User: The target is XerD, a site-specific recombinase from Enterobacterales, and the binder is a nanobody, numbered sequentially along its chain.

Target sequence: MLQMLTLATKQPRRKITRQRLNLEEWKRIFAIADANHRYLGNAMLLAIVTGQRLGDISKMKFSDIWDDHLHVIQEKTGSKIAIPLSLRCDAIDWCLRDVVARCRDYAVSLYMVHFFRATSMAERGAQVKSNTITMNFSKARDKAEINWGDGTPATFHEQRSLSERLYETQGVDTKKLLGHKSQRQTDQYHDDRGKDWIRIM

Starting nanobody: QVQLVESGGGLVQAEGSLRLSCLVSGDYFILGSLGWYRQAPGKQREFVARIRGAGSTEYADSVRGRFTISKDNSKKTLYLQMGSLQPEDTAVYYCRLGSDSSYWGQGTQVTVSS

Computed backbone of the complex, before any changes:
């Protein structure tokens, strides 16, 4: 049984449970996020369809697409994965090709997640950095007025675990998609001089 | 809550045109697959046209080339432009929003006279 500890003794507190993001909550946040900033809707679609981390999503370039796959070198782990453009999240009925097409707009940009209009801090077509995405996600989430109960509100990162759960129900190899370590993945990383990509089915 | 309200049905002569509208309330308009179905008297409801959230479209063979599905995200409205109408197109037309749940409108009558 967990013990309640007081600050007077400087003993560890009980862990605060982070609320899991479910699909209905995701859809509500998306509607607000996309209406606020289309690039934020695009970032959320990339998160759910690819399962990748915020830092990697912020850096995705159109030139990373070749051989009908999006190629990601995960910043946190160094893992090299190739995600087919045909990968479809059945729960929302969007595939990666559709998301990439949505990211292509009339603003010239190297980045999938980019500003459509110049702002005081950024030019048209400039990359939207991770902190801007996080801040605006939190604003959209808070406007959705979701009851998070006793846990902390979901962050942008919770989309990764939601994506994993959705893909598990459709038989996608989520360990490979998320770049989680396994003996097989570890072996491929050791041979990684820029030529070995983990292909997602 | 999601509500779908169709309008634009009516009586039209063969070879005529009609545009149906479906106003969609709720948060799922942009993401969701939107479609039109129809049910003629004594028949089962049948697929007419669909537009996916990403914009791709699909048509039943019986209407391909004559009907056009579209949507306006800012107005949250789905459209069906019906051309070269024939008496066989007479039916109640239903708007549908389908993702992990299906939502239906009440339907609008289209009657094509010969």
């Amino acid at each position: 049984m967990l013990q309640m500890l007081t600050l007077a003794t400087k003993q560890p507190r009980r862990k605060i449970t982070r609320q899991r993001l479910n699909l209905e909550e995701w859809k509500r946040i998306f509607a607000i996020a996309d209406a606020n900033h289309r690039y934020l809707g695009n970032a959320m679609l990339l998160a759910i369809v690819t399962g990748q981390r915020l830092g990697d999503i912020s850096k995705m370039k159109f030139s990373d697409i070749w051989d009908d796959h999006l190629h990601v070198i995960q910043e946190k782990t160094g893992s090299k994965i190739a995600i087919p453009l045909s990968l479809r999240c059945d729960a929302i009925d969007w595939c990666l090709r559709d998301v990439v097409a949505r990211c292509r707009d009339y603003a010239v940009s190297l980045y999938m997640v980019h500003f459509f209009r110049a702002t005081s801090m950024a030019e048209r077509g400039a990359q939207v950095k991770s902190n801007t995405i996080t801040m605006n996600f939190s604003k959209a989430r808070d406007k959705a007025e979701i009851n998070w109960g006793d846990g902390t509100p979901a962050t942008f990162h919770e989309q990764r675990s939601l994506s994993e759960r959705l893909y598990e129900t459709q038989g996608v190899d989520t360990k490979k998609l998320l770049g989680h370590k396994s003996q097989r993945q570890t072996d491929q990383y050791h041979d990684d001089r820029g030529k070995d990509w983990i292909r997602i089915m | 809550q999601v509500q779908l309200v169709e309008s634009g049905g009516g009586l039209v002569q063969a070879e005529g045109s009609l545009r149906l509208s479906c106003l969609v309330s709720g948060d799922y308009f942009i993401l969701g697959s939107l479609g039109w179905y129809r049910q003629a008297p004594g028949k089962q409801r049948e697929f007419v046209a669909r537009i996916r959230g990403a914009g791709s479209t699909e048509y039943a063979d019986s209407v391909r080339g004559r009907f056009t599905i579209s949507k306006d995200n800012s107005k949250k409205t789905l459209y069906l432009q019906m051309g070269s109408l024939q008496p066989e197109d007479t039916a109640v037309y239903y708007c549908r929003l389908g993702s992990d749940s299906s939502y239906w409108g009440q339907g609008t009558q289209v009657t094509v006279s010969s």

Where is the site?

Advisor: It spans a helical face of XerD carrying Glu24, Trp26, Lys27, Phe30 and Ala31, and a neighbouring loop containing Arg88, Asp93 and Trp94, with Asp98 just beyond. All structures and binding effects here come from computation, not measurement.

User: Call the best design so far the parent. Does a nanobody with p.Leu31Asn and p.Asp100Gly bind more tightly than the parent?

Advisor: No, predicted binding is far weaker, with no reliable pose. In the parent, CDR1's Leu31 rests against XerD's Trp26, Lys27 and Phe30, while CDR3's Asp100 forms a salt bridge with Lys27. Polar asparagine plausibly suits that aromatic patch poorly, and glycine removes the charge, but their effects cannot be separated.

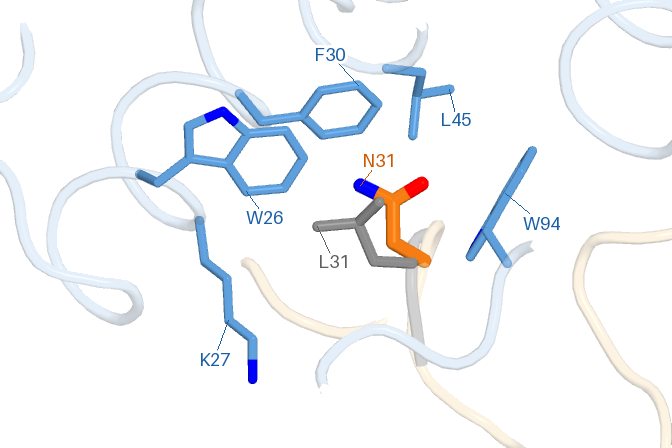
Binder p.Leu31Asn laid onto the parent's pose near target Trp26, Lys27 and Phe30, with the old side chain gray, the new orange and target residues blue. The close-ups each come from a single predicted structure, whose polar contacts are dashed; the text follows the consensus of the predictions, so the two can differ.

User: What happens to binding with p.Leu31Met, p.Ser33Asn and p.Asp100Lys?

Advisor: It is predicted to deteriorate sharply, and no convincing pose emerges. Methionine stays hydrophobic but lacks leucine's branch, and asparagine enlarges a CDR1 residue that only grazes XerD's Asp93. Lysine may be repelled by the target's Lys27, formerly a salt-bridge partner.

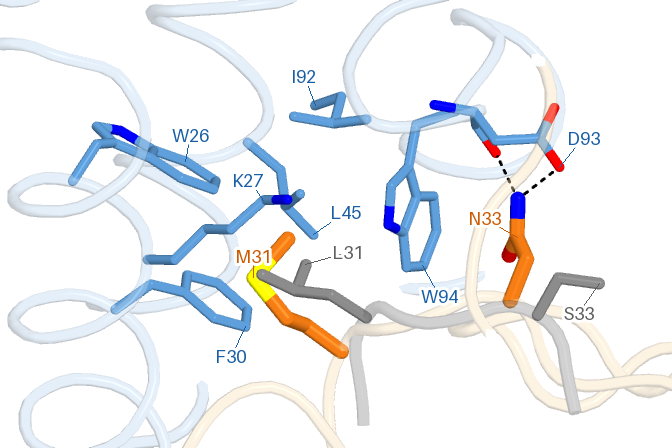
Binder p.Leu31Met and p.Ser33Asn with target Trp26, Phe30, Asp93 and Trp94.

User: Assume p.Tyr28Pro and p.Leu31Ala are introduced. Is binding predicted to drop?

Advisor: Yes, steeply, with no dependable pose. CDR1's Tyr28 hydrogen-bonds to XerD's Glu24 and leans on Lys27. Proline has no hydroxyl and constrains the backbone, while alanine probably leaves much of Leu31's space empty.

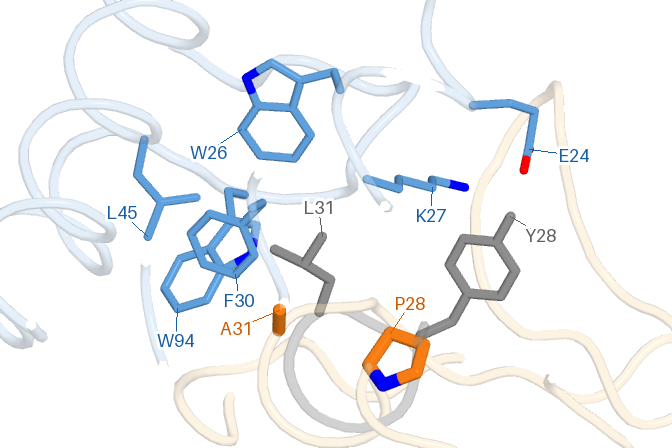
Binder p.Tyr28Pro and p.Leu31Ala with target Glu24, Trp26, Lys27 and Phe30.

User: Is the p.Leu31Phe variant a stronger or weaker candidate?

Advisor: Weaker, the prediction suggests. The ring keeps leucine's packing partners and also packs against XerD's Leu45, Ile92 and Trp94. Nearby binder residues even gain backbone hydrogen bonds to Ile92 and Trp94, so the contacts do not explain the loss.

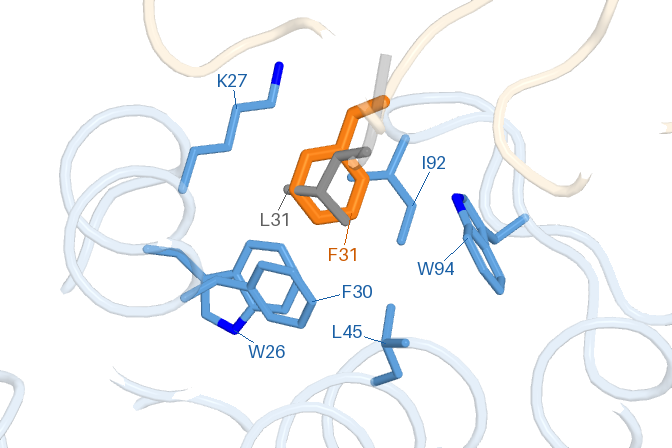
Binder p.Leu31Phe among target Trp26, Phe30, Leu45, Ile92 and Trp94.

User: Would p.Leu31Ile with p.Arg52Asn make the binder better?

Advisor: Probably not; predicted binding is worse and the pose uncertain. Isoleucine branches closer to the backbone than leucine, so it may fit differently. CDR2's Arg52 forms a salt bridge with XerD's Asp93 but sits near the like-charged Arg88, and asparagine gives up both attraction and repulsion.

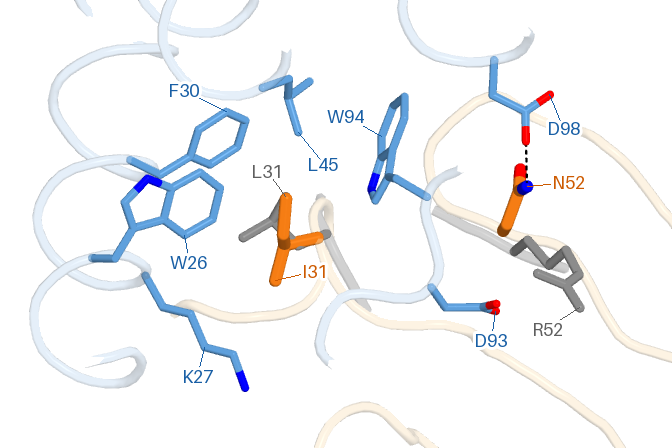
Binder p.Leu31Ile and p.Arg52Asn with target Trp26, Phe30, Asp93 and Trp94.

User: Do p.Asp27Arg and p.Arg52Gln compromise recognition?

Advisor: Yes, severely in the prediction, which finds no trustworthy pose. CDR1's Asp27 lies against XerD's Ala31, and arginine might bring unwelcome positive charge near the target's Arg28. Glutamine also cannot keep the salt bridge to Asp93. Either could matter.

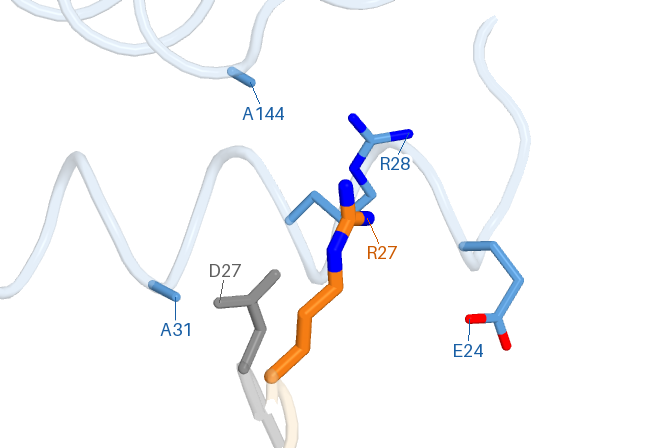
Binder p.Asp27Arg laid onto the parent's pose near target Glu24, Arg28 and Ala31.

User: Does a variant with p.Tyr28Trp, p.Ile30Arg and p.Ala54Trp bind more tightly?

Advisor: No, computed binding is much weaker, without a credible pose. Tryptophan lacks Tyr28's hydroxyl for XerD's Glu24, and arginine replaces a hydrophobic CDR1 contact with Phe30. CDR2's Ala54 already touches the target's Trp94 and Asp98, so a large ring may not fit there.

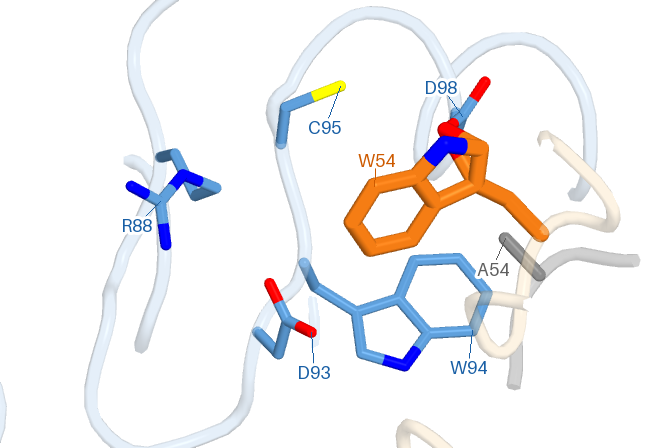
Binder p.Ala54Trp near target Arg88, Asp93, Trp94 and Asp98.

User: What happens with p.Ser33Gly, p.Arg52His and p.Ala54Gly?

Advisor: Binding is predicted to improve, and this variant becomes the parent. Gly33 gains a backbone hydrogen bond to XerD's Asp93. His52 packs against and hydrogen-bonds to both Arg88 and Asp93, replacing the salt bridge and the like-charge pairing. Gly54 only brushes the target.

Backbone hydrogen bonds also appear from binder Ile30 to Trp94, Gly32 to Ile92 and Gly53 to Asp93. Smaller side chains may let the loops settle closer, though no single substitution can take the credit.

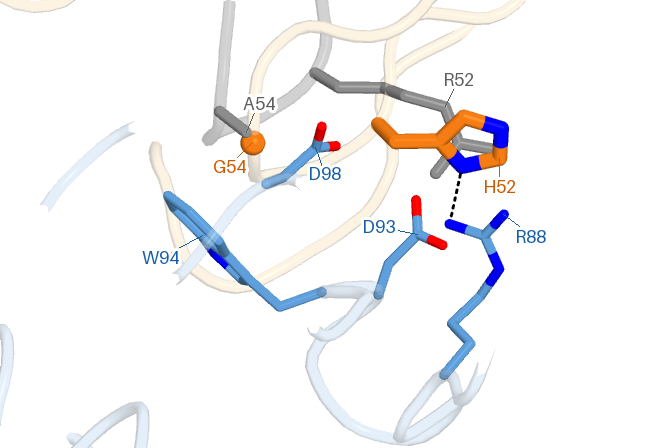
Binder p.Arg52His and p.Ala54Gly with target Arg88, Asp93, Trp94 and Asp98.

User: Assume this parent gains p.Ser56Met. Is binding predicted to drop?

Advisor: Yes, it is predicted to drop. CDR2's Ser56 hydrogen-bonds to XerD's Asp98, whereas methionine merely skims Asp98 and Arg88. A hydroxyl seems to suit this charged edge better than a hydrophobic chain.

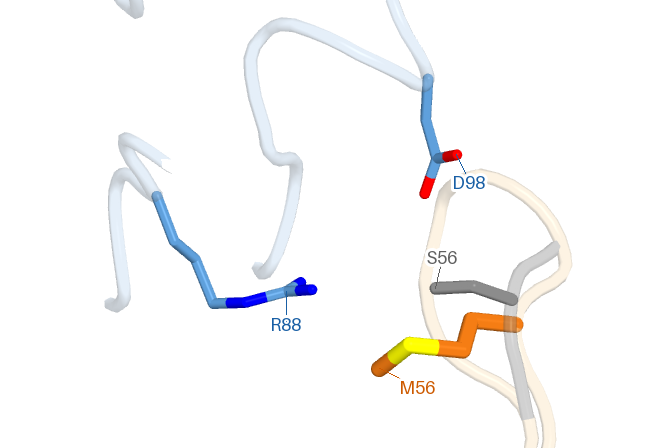
Binder p.Ser56Met beside target Arg88 and Asp98.

User: Do p.Gly54Thr, p.Ser56Arg and p.Ser99Asn give a stronger or weaker candidate?

Advisor: Far weaker, by prediction, with no settled pose. Threonine adds bulk close to XerD's Trp94. The other substitutions replace serines that hydrogen-bond to the target, Ser56 to Asp98 and CDR3's Ser99 to Lys27. Arginine could pair with Asp98 in principle, but might also meet Arg88.

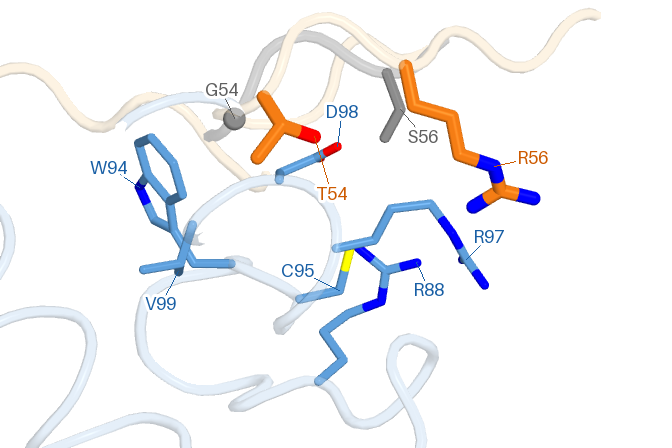
Binder p.Gly54Thr and p.Ser56Arg laid onto the parent's pose near target Arg88, Trp94 and Asp98.

User: Would p.Asp27Phe, p.Tyr28Gln and p.Ser99Asp make the binder better?

Advisor: Probably not; the model makes it worse. Phe27 moves from grazing XerD's Ala31 to packing on Lys27, but Gln28 loses tyrosine's bond to Glu24 and its packing along Glu24, Lys27 and Arg28. Asp99 makes no lasting contact, and binder Asp100 loses its Lys27 salt bridge and Leu23 contact. These losses apparently outweigh the gains, which include binder Ile30 packing on Trp94.

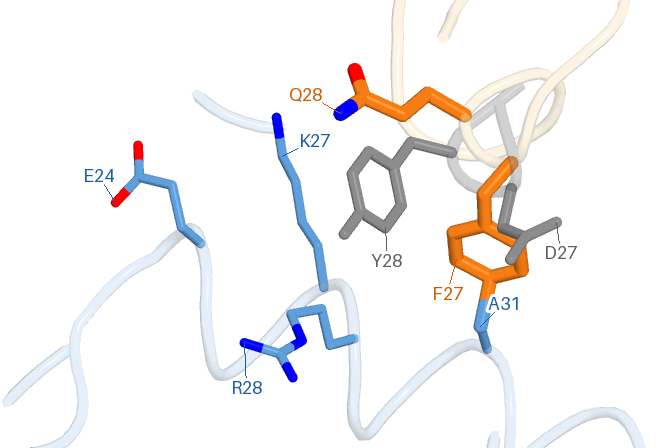
Binder p.Asp27Phe and p.Tyr28Gln with target Glu24, Lys27, Arg28 and Ala31.

User: Do p.Gly98Ser and p.Asp100Gly compromise recognition?

Advisor: No, predicted recognition improves, making this the new parent. In CDR3, position 98 has no stable target contact before or after. Gly100 gives up the Lys27 salt bridge and Leu23 packing but bonds backbone to backbone with XerD's Ala91, while binder Ser99 adds a backbone hydrogen bond with Lys27. Glycine's flexibility may allow this, although Ser98 could also shape the loop. The earlier loss with p.Asp100Gly came in a different parent and alongside p.Leu31Asn.

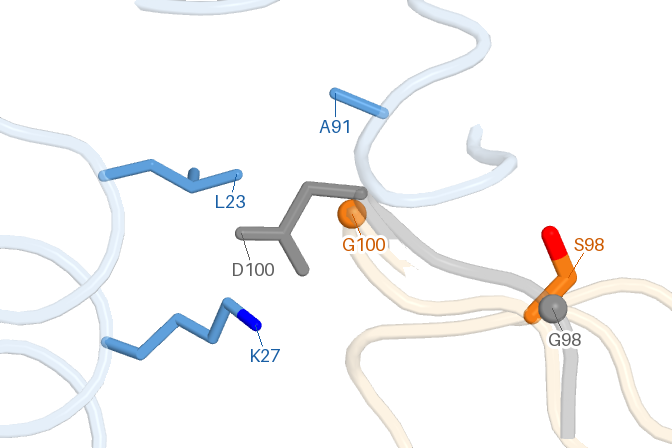
Binder p.Gly98Ser and p.Asp100Gly with target Leu23, Lys27 and Ala91.

User: In this parent, does p.Leu31Phe bind more tightly?

Advisor: No, modelled binding is again weaker. The ring adds XerD's Ile92 to leucine's partners, and binder Gly53 gains a hydrogen bond to Asp93, but Ser99 loses its backbone bond with Lys27. With both parents favoring leucine, I infer that shape matters more here than extra hydrophobic surface.

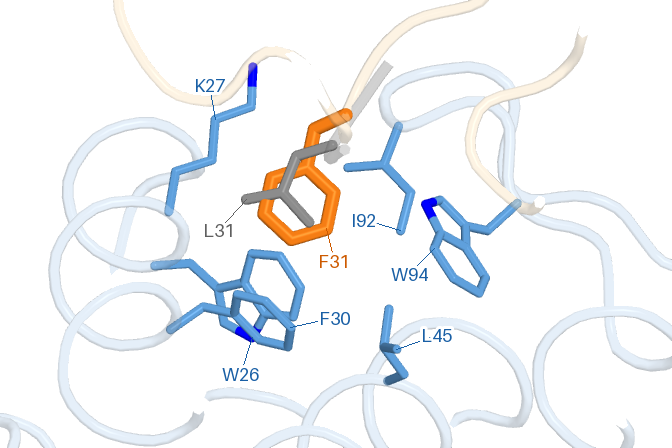
Binder p.Leu31Phe among target Trp26, Lys27, Phe30 and Ile92.

User: What happens with p.Leu31Glu and p.Gly100Val?

Advisor: Computed binding deteriorates badly, leaving no reliable pose. Glutamate would bury a charge against XerD's Trp26 and Phe30, and branched valine may hinder the backbone's approach to Ala91. Both are plausible causes.

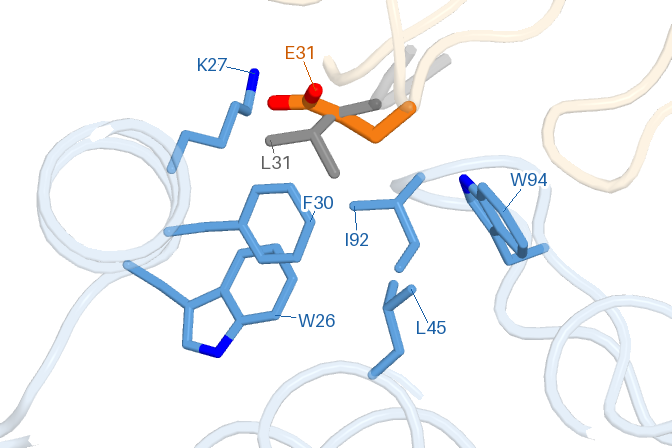
Binder p.Leu31Glu laid onto the parent's pose near target Trp26, Lys27 and Phe30.

User: Assume p.Ser102Asp is introduced. Is binding predicted to drop?

Advisor: No, it is predicted to stay about level, and the parent is kept. Neither serine nor aspartate at this CDR3 position holds a contact with XerD, so the new charge presumably has little to act on.

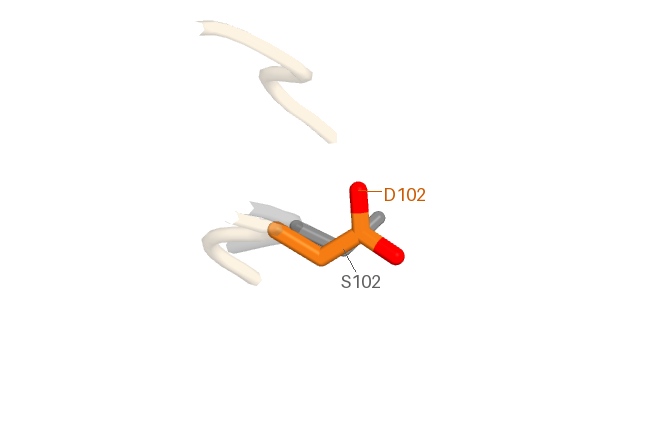
Binder p.Ser102Asp, with no target residue near enough to draw.

User: Do p.Gly33Ser, p.Gly53Ala and p.Gly54Ser give a stronger or weaker candidate?

Advisor: Weaker, according to the model. Ser33 presses on XerD's Asp93 but loses glycine's backbone bond to it. CDR2's Ala53 retains a backbone bond to Asp93 and packs on Asp93 and Trp94, while Ser54 leans on Asp98. Binder His52 loses its bond to Arg88. Together, the added side chains may crowd the loops.

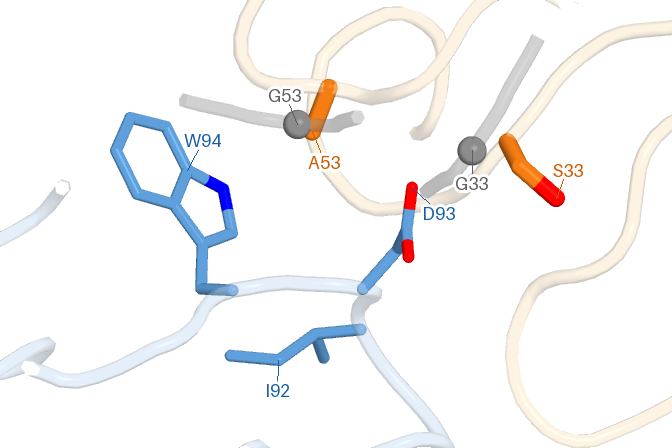
Binder p.Gly33Ser and p.Gly53Ala with target Ile92, Asp93 and Trp94.

User: Would p.Gly53Ala alone make the binder better?

Advisor: Probably, yes; predicted binding improves and this becomes the parent. Where glycine offered a backbone bond to XerD's Asp93, alanine still makes one and adds packing against Asp93 and Trp94. Its methyl seems to fill a small gap. The previous loss therefore points to one or both serines, perhaps in combination with alanine.

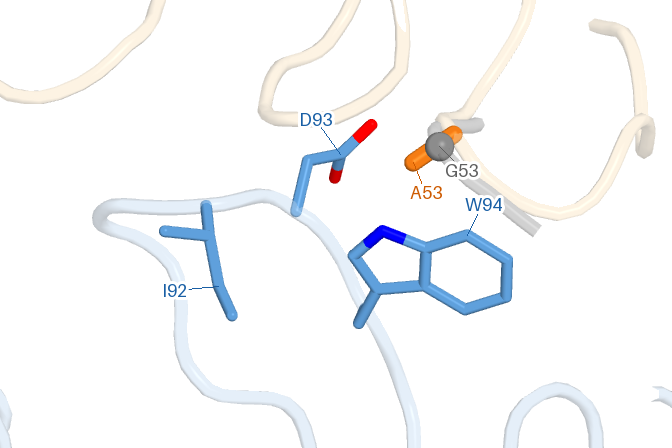
Binder p.Gly53Ala beside target Ile92, Asp93 and Trp94.

User: Which design is best overall?

Advisor: That one, which carries p.Ser33Gly, p.Arg52His, p.Gly53Ala, p.Ala54Gly, p.Gly98Ser and p.Asp100Gly. It is predicted to bind far better than the starting nanobody, with a confidently modelled interface.

Final sequence: QVQLVESGGGLVQAEGSLRLSCLVSGDYFILGGLGWYRQAPGKQREFVARIHAGGSTEYADSVRGRFTISKDNSKKTLYLQMGSLQPEDTAVYYCRLSSGSSYWGQGTQVTVSS

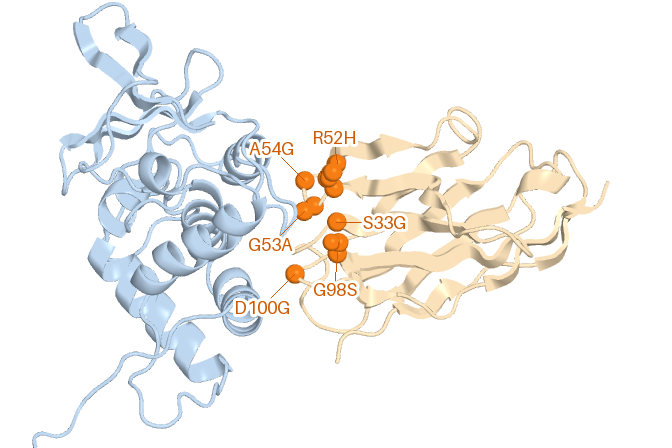
The final complex, with the target pale blue, the binder pale orange and side chains that differ from the start as orange spheres.

User: What does this target want from a binder?

Advisor: On XerD's helix, the predictions favor hydrophobic packing: binder Leu31 against Trp26, Lys27 and Phe30, Ile30 against Phe30, and Tyr28 along Lys27 and Arg28. Every variant replacing Leu31 fares worse, although only phenylalanine is tried alone.

Along XerD's loop, they favor small residues and backbone hydrogen bonds: binder Gly100 to Ala91, Gly32 to Ile92, Gly33 and Ala53 to Asp93, and Ile30 to Trp94. They also favor histidine at binder position 52, between the target's Arg88 and Asp93, and serine at 99 to engage Lys27. Serine beats methionine at 56, though its bond to Asp98 is not evident in the final model.

They argue against a ring or charge at binder position 31 and added bulk at 33, 54 or 100, with the caveat that most of those substitutions come in combinations. Neither extra contacts nor a salt bridge guarantees better predicted binding here; a close backbone fit seems to count for more.